The target is the mitochondrial import receptor subunit TOM20 from Saccharomycetales.

Target sequence: MSKTTVISSLTLTAFVCYLVYFDYNRRHSVEFRKKLKKTKKNHYKQQLKSKQNAKKVKLEQIKSRLLKSLADEPIPTDLTDKEQIFINHVGKGEQLAAVAGKEIDSALNFYRALAVYPNPTDLLSIYQRTVPENIYEIVVSMIAIQPPNTVVNILRDSISSLDQD

Starting binder sequence: NEESDEELRRMADEVIPQAENIIRRLEKSGKHPEFLRDLKKMLRELKEAKKKGGKEGRMQMVFAIYILLLIFKVFFA

Predicted starting complex, target first:
């Protein structure tokens, strides 16, 4: 056999072995990635369900605490001493914000202060920057569950303005 | 009452210089433009309420003072 024929045969054999080895590794790598990806997807779906259930339970707790608070102590409609109501609730909201486990109680106080402030959207914007984020989110939830009259009045005025052309 | 109004005016006289000092520092640094906007708005409302006087002026002064105190706690905490 010529040296050229032997060298060409060995080179072709090595190339074929390389292609077989590469294809074997590629298939096993793809199958492993499929299993890993499926496991991550199932873990993500279970985490998502758990997060949604925890959020629902938290929201029901917030709703229960808000509605009980409002039933026990309605927000006054006669609006005397608005400034004293504001002082007391902002101050107590701040105090409770520093206490672990009192986040809903803190949010209730900020909610009640908002209910007597004439421009609730302005105050809510300030809350977003000054109140811890977890407490701020509870305040927003309380507004969504039971909008205070100051928020209702803003919505009513906006609708009336659109109708009065 | 008169004692409550006097104390409120004293609080305003303490809060105004603090707000002005923070505003100057934020303008120099260029940091926290949202807080700067809030501080300027509430300081303006406090000064206007102080000039206005009466029951409405007192109410606006209380609102502005206690909102400014809330903002100060974030800056100095």
């Amino acid at each position: 056999m010529s040296k050229t024929t032997v060298i060409s045969s060995l080179t072709l054999t090595a190339f074929v072995c390389y292609l077989v080895y590469f294809d074997y590794n590629r298939r096993h790598s793809v199958e492993f990635r499929k299993k890993l990806k499926k496991t991550k997807k199932n873990h993500y779906k279970q985490q998502l369900k758990s997060k949604q259930n925890a959020k629902k339970v938290k929201l029901e707790q917030i709703k229960s605490r808000l509605l009980k608070s409002l039933a026990d102590e309605p927000i006054p409609t006669d609006l005397t001493d608005k400034e004293q109501i504001f002082i007391n609730h902002v101050g107590k909201g701040e105090q409770l914000a520093a206490v672990a486990g009192k986040e809903i109680d803190s949010a209730l106080n900020f909610y009640r202060a908002l209910a007597v402030y004439p421009n609730p959207t302005d105050l809510l914007s300030i809350y977003q920057r000054t109140v811890p984020e977890n407490i701020y989110e509870i305040v927003v939830s309380m507004i969504a569950i039971q909008p205070p009259n100051t928020v209702v009045n803003i919505l009513r005025d906006s609708i009336s303005s659109l109708d009065q052309d | 009452n008169e004692e409550s109004d006097e104390e409120l005016r004293r609080m305003a006289d303490e809060v105004i210089p603090q707000a002005e000092n923070i505003i100057r520092r934020l303008e120099k640094s260029g940091k926290h433009p949202e807080f700067l906007r809030d501080l300027k708005k509430m300081l303006r409302e406090l000064k206007e309420a102080k000039k206005k006087g009466g029951k409405e002026g007192r109410m606006q002064m209380v609102f502005a003072i206690y909102i400014l105190l809330l903002i100060f706690k974030v800056f100095f905490a």

Nothing here was measured: the structures and the effects on binding all come from computational prediction.

Step 1. Introducing Y66→M in helix 3 of the binder is predicted to lower binding to the target. Y66 rests against target F86 and I87, whereas with methionine the binder has no reliable modelled placement. A flexible chain probably cannot replace the broad ring on this hydrophobic patch. The starting design remains the baseline.

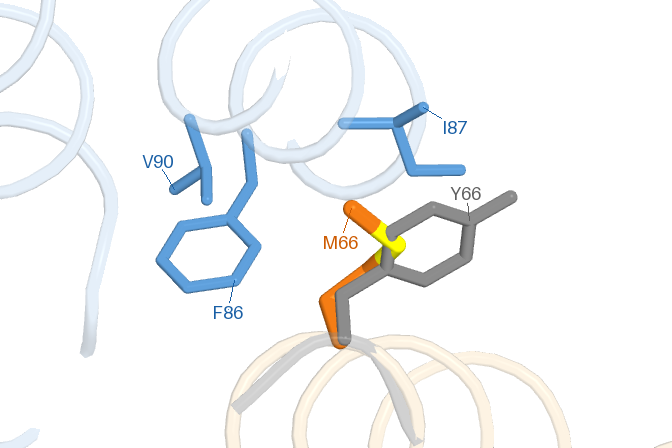
Y66→M near target F86, I87 and V90, with the old side chain gray, the new one orange and target residues blue. Only one of the repeated predictions is pictured each time, with dashes for its possible hydrogen bonds; some don't hold up in repeat predictions, and the text doesn't count them.

Step 2. Where E34→D is made in helix 2, the binder's predicted affinity is essentially preserved. Both glutamate and aspartate lie against target R129. Shortening the side chain while keeping a negative charge beside the arginine appears to matter little, and the baseline retains E34.

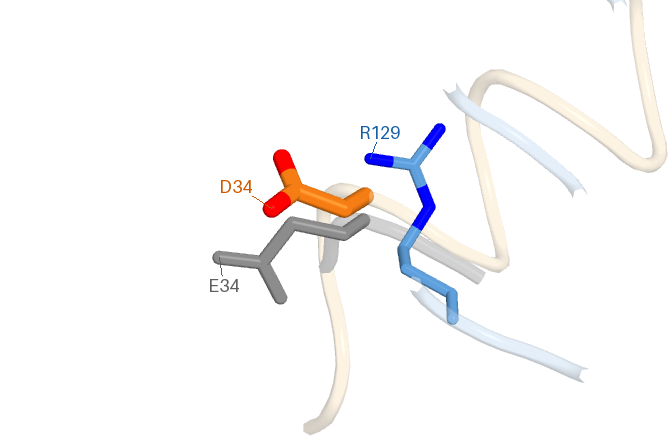
E34→D beside target R129.

Step 3. Benchmarked against the baseline, the L70→K variant ranks far lower for predicted binding. L70, in helix 3, contacts target E94, Y127 and T130, and the lysine variant cannot be placed with confidence. Although E94 offers an opposite charge, the likely cost of burying a lysine where leucine fitted seems to outweigh it.

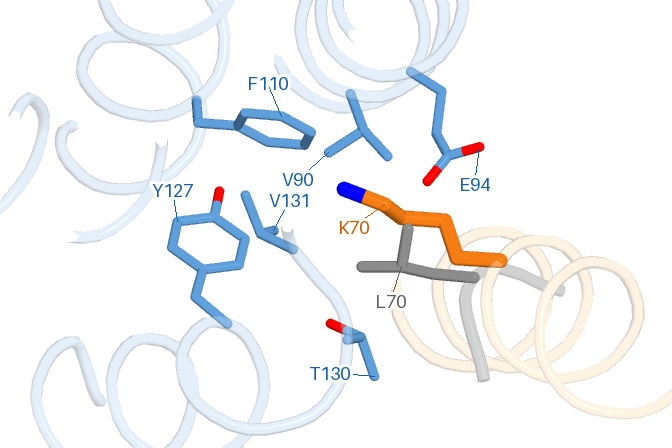
L70→K, overlaid on the baseline pose, with target V90, E94, F110, Y127, T130 and V131.

Step 4. Judged against the baseline, the F76→E variant's modelled hold on the target is looser. F76, near the end of helix 3, has no persistent contact with the target, yet the position of the bound variant becomes uncertain. The contacts do not explain this result, though an effect on the binder's own fold is possible.

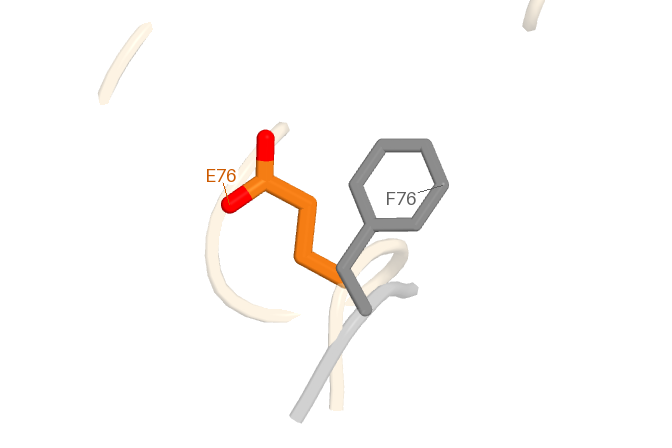
F76→E, with no target residue near enough to be drawn.

Step 5. Introducing M59→L in helix 3 is expected to raise binding substantially. Methionine touches target K82, while leucine lies against both K82 and E83. Elsewhere, binder R58 now packs against target E83, and binder E34 gains a salt bridge to target R129. The compact, branched leucine may fit better along the hydrocarbon stems of K82 and E83, settling the whole binder. This variant becomes the baseline.

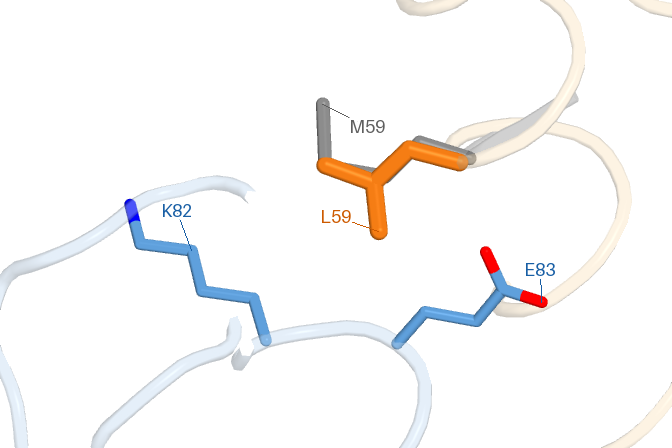
M59→L beside target K82 and E83.

Step 6. With K41→M in helix 2, predicted affinity stays about level. The lysine forms a salt bridge with target D122, and methionine gives up that pairing but still touches the same residue. The bridge therefore seems dispensable when a neutral chain of similar length takes its place. K41 is retained.

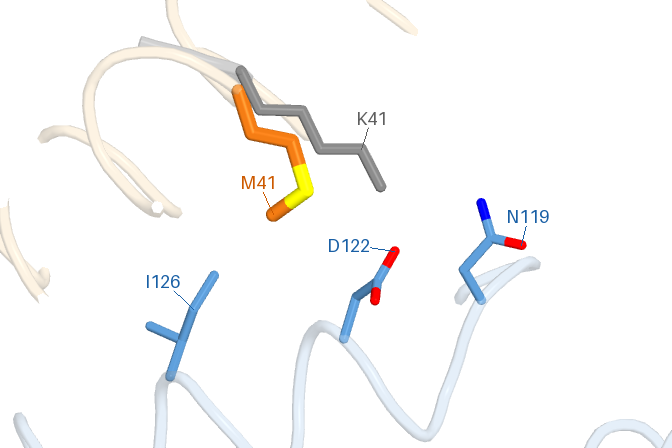
K41→M with target N119, D122 and I126.

Step 7. Compared with the baseline, the E34→F variant ranks much lower for computed binding. Phenylalanine still contacts target R129, but the glutamate's salt bridge is gone and the binder shifts on the target. Since aspartate was tolerated here, the position probably favors an acidic group over a bulky, uncharged ring.

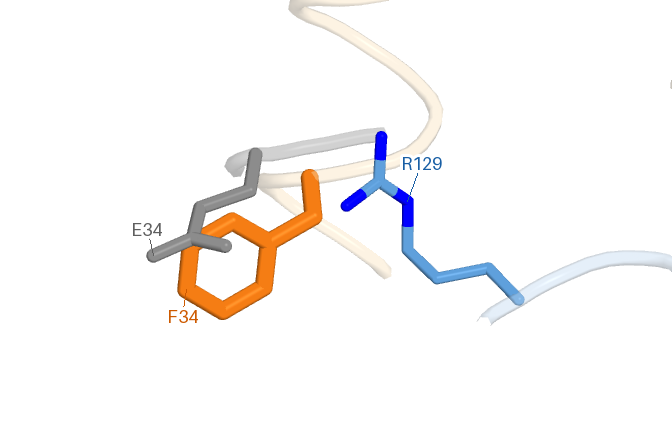
E34→F beside target R129.

Step 8. Relative to the baseline, the I67→F variant's predicted hold is far looser. I67, in helix 3, sits among target F86, Y117, L123 and I126, and no dependable bound arrangement emerges with phenylalanine. The substitution keeps the position hydrophobic, which suggests that the ring is too large or the wrong shape for this pocket.

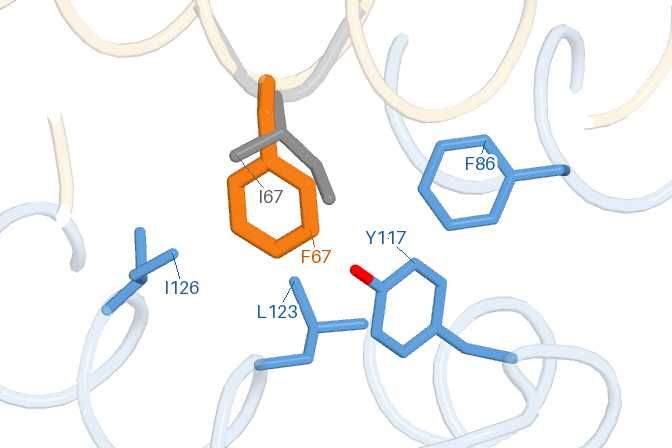
I67→F, overlaid on the baseline pose, among target F86, Y117, L123 and I126.

Step 9. Introducing K41→D is predicted to reduce binding sharply. The lysine's salt bridge to target D122 is no longer possible, and the binder's placement becomes unreliable. Neutral methionine cost little at this position, so the likelier problem is a negative charge facing D122, perhaps compounded by the short side chain.

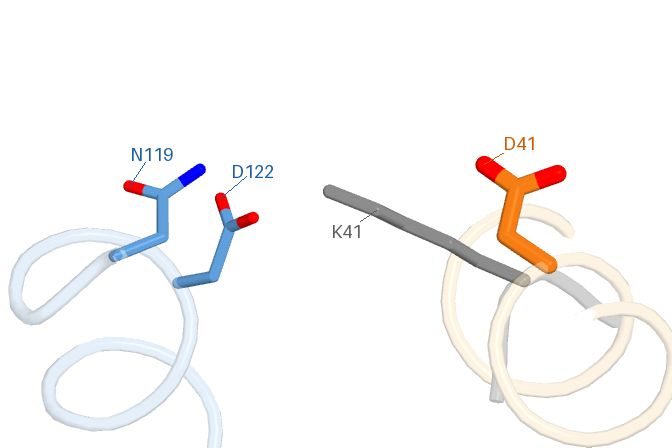
K41→D, overlaid on the baseline pose, near target N119 and D122.

Step 10. Where F63→E is made in helix 3, modelled affinity falls steeply. F63 nestles against target F86, Y117 and P118, a cluster of rings well suited to an aromatic partner. The glutamate variant has no well-defined binding position, plausibly because it both removes the ring and brings a charge onto a largely nonpolar surface.

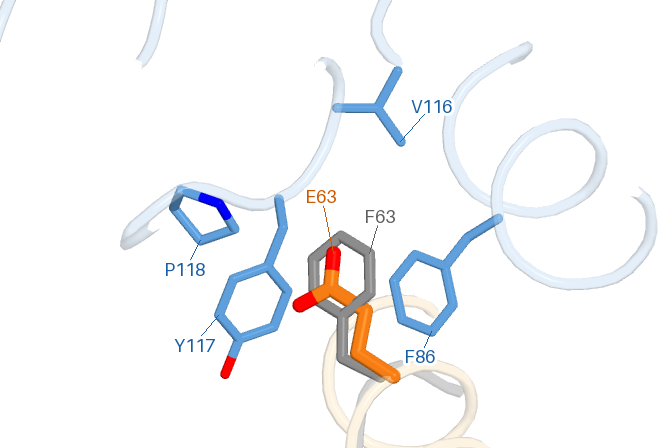
F63→E, overlaid on the baseline pose, with target F86, V116, Y117 and P118.

Step 11. Set against the baseline, the F63→M variant ranks far lower for predicted binding. Methionine is nonpolar, yet it too leaves the complex uncertain. Hydrophobicity alone thus appears insufficient, and the flat, rigid face of phenylalanine is probably what suits target F86, Y117 and P118.

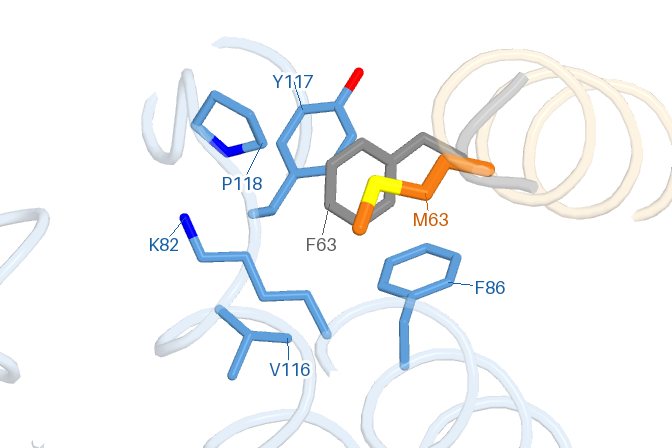
F63→M with target K82, F86, V116, Y117 and P118.

Step 12. Judged against the baseline, the K55→Y variant's computed grip on the target is much weaker. K55, early in helix 3, only grazes target T80, but the tyrosine variant cannot be positioned reliably. So marginal a contact does not account for a loss of this size.

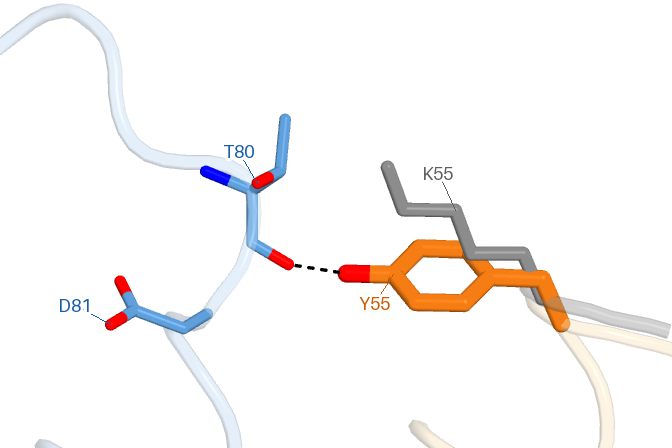
K55→Y near target T80 and D81.

Step 13. Introducing L59→F is expected to lower binding greatly. Leucine fits against target K82 and E83, whereas phenylalanine leaves the binder without a credible placement. Taken with the gain from methionine to leucine, this suggests a site that rewards a compact aliphatic side chain and has little room for a ring.

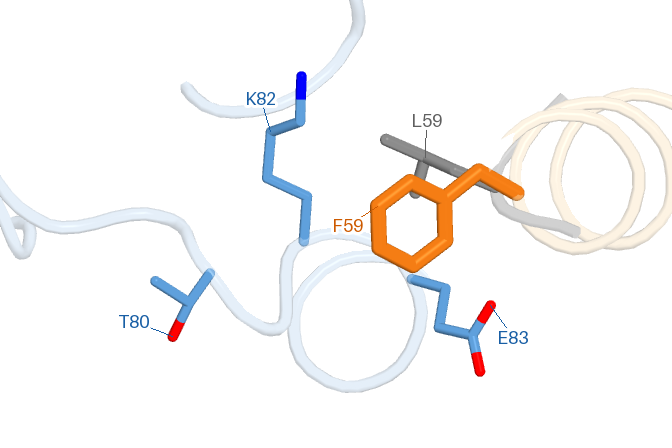
L59→F with target T80, K82 and E83.

Step 14. With R58→H in helix 3, predicted affinity slips. Arginine lies along target E83 and forms a salt bridge with it, while histidine makes only a hydrogen bond to that residue. Binder D38 gains a hydrogen bond to target S125, and binder I71 gains contact with target T130, but these evidently do not compensate. The reach and positive charge of arginine probably suit E83 better.

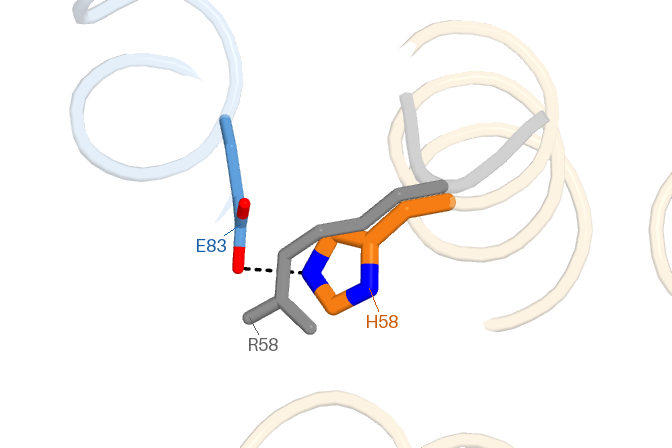
R58→H beside target E83.

Step 15. Benchmarked against the baseline, the I67→M variant ranks much lower for modelled binding. In place of isoleucine's fit among target F86, Y117, L123 and I126, there is no trustworthy bound arrangement. With both a ring and a flexible chain faring poorly, the pocket seems to select for the short, branched shape of isoleucine.

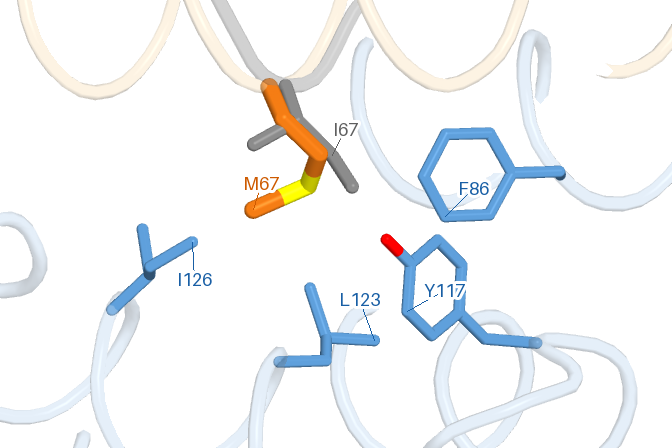
I67→M among target F86, Y117, L123 and I126.

Step 16. Relative to the baseline, the Y66→P variant's predicted hold is far looser. The ring that covers target F86 and I87 is removed, as it was with methionine, and the binder's position is again unresolved. Proline also lacks the backbone amide hydrogen that a helix needs, so it may additionally distort helix 3.

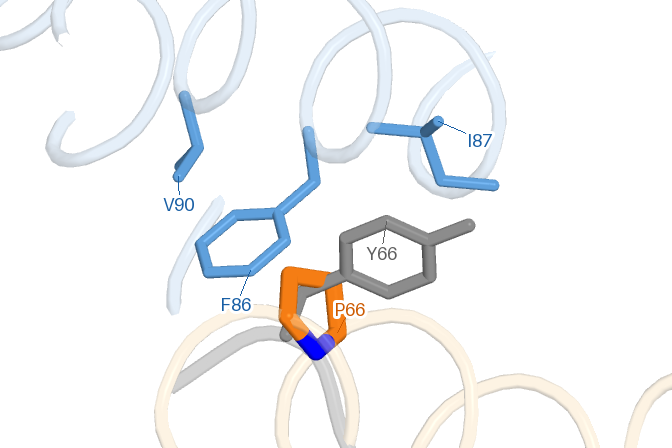
Y66→P, overlaid on the baseline pose, near target F86, I87 and V90.

Step 17. Introducing F35→H in helix 2 is predicted to raise binding. Phenylalanine simply leans on target R129. Histidine keeps that contact and adds a hydrogen bond to the backbone of R129, while binder K73 picks up packing against target E94. A ring that can also hydrogen-bond appears better matched to this polar part of the target. The variant, which also carries L59, becomes the baseline.

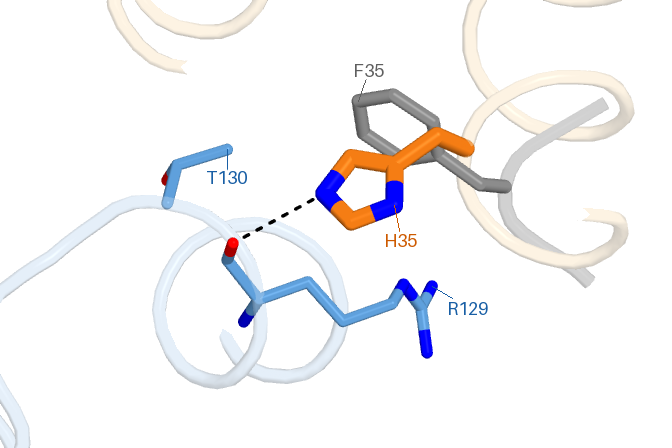
F35→H beside target R129 and T130.

Step 18. Where F63→M is made on this updated baseline, computed affinity declines. This time the complex is well defined: methionine touches target F86, Y117 and P118, as phenylalanine does, and also reaches V116, while binder E45 gains a hydrogen bond to target Y117. The loss is milder than in step 11, but the added contacts apparently do not make up for the aromatic ring. F63 is retained.

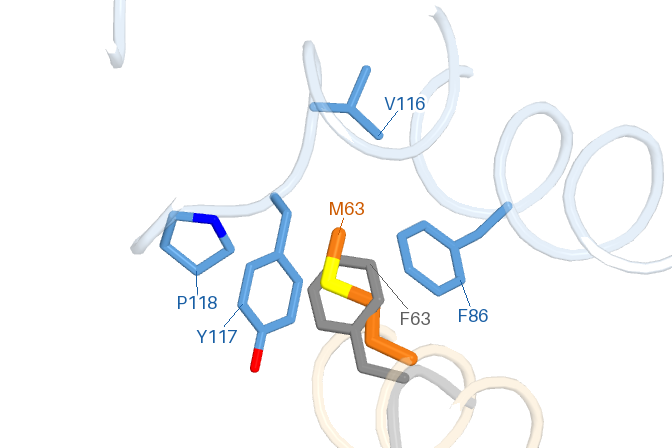
F63→M with target F86, V116, Y117 and P118.

The best design overall is the step 17 variant, which differs from the start by M59→L and F35→H. Its predicted binding is far better than that of the starting design, and its interface is modelled with confidence.

Final binder sequence: NEESDEELRRMADEVIPQAENIIRRLEKSGKHPEHLRDLKKMLRELKEAKKKGGKEGRLQMVFAIYILLLIFKVFFA

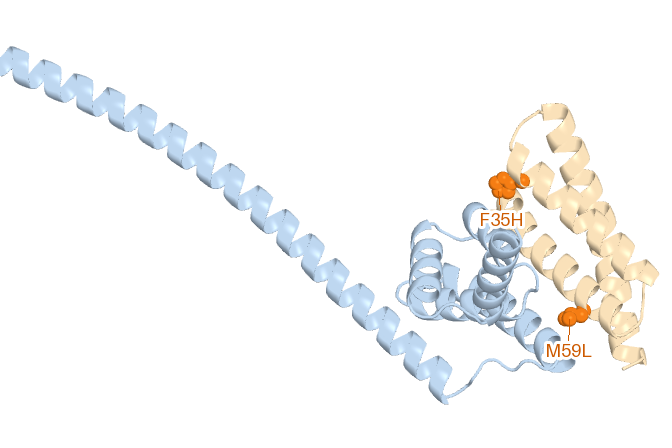
The final complex, with the target pale blue, the binder pale orange and the side chains that differ from the start shown as orange spheres.

The predictions favor a binder whose helix 3 presents closely fitted, largely nonpolar side chains. These are an aromatic ring at position 63 against target F86, Y117 and P118; isoleucine at 67 among target F86, Y117, L123 and I126; tyrosine at 66 over target F86 and I87; and leucine at 70, which in the final design meets target F110, Y127 and T130. Leucine is also preferred at 59, along target K82 and E83. Binder M42, V62, I71 and V74 extend this surface but were not varied.

Around this core, the predictions favor polar groups matched to the target: arginine at 58 for E83, an acidic residue at 34 for R129, and histidine at 35 for the backbone of R129. Position 41, facing target D122, accepts lysine or methionine. Binder D38 and K73 form further salt bridges, with target R129 and E94 respectively, whose importance is untested.

The models disfavor charge at core positions 63 and 70, an acid opposite target D122, phenylalanine at 34, 59 or 67, methionine in place of the fitted residues at 63, 66 and 67, and proline at 66 within the helix. The predicted losses with K55→Y and F76→E also caution against assuming that a residue with little or no target contact is free to change.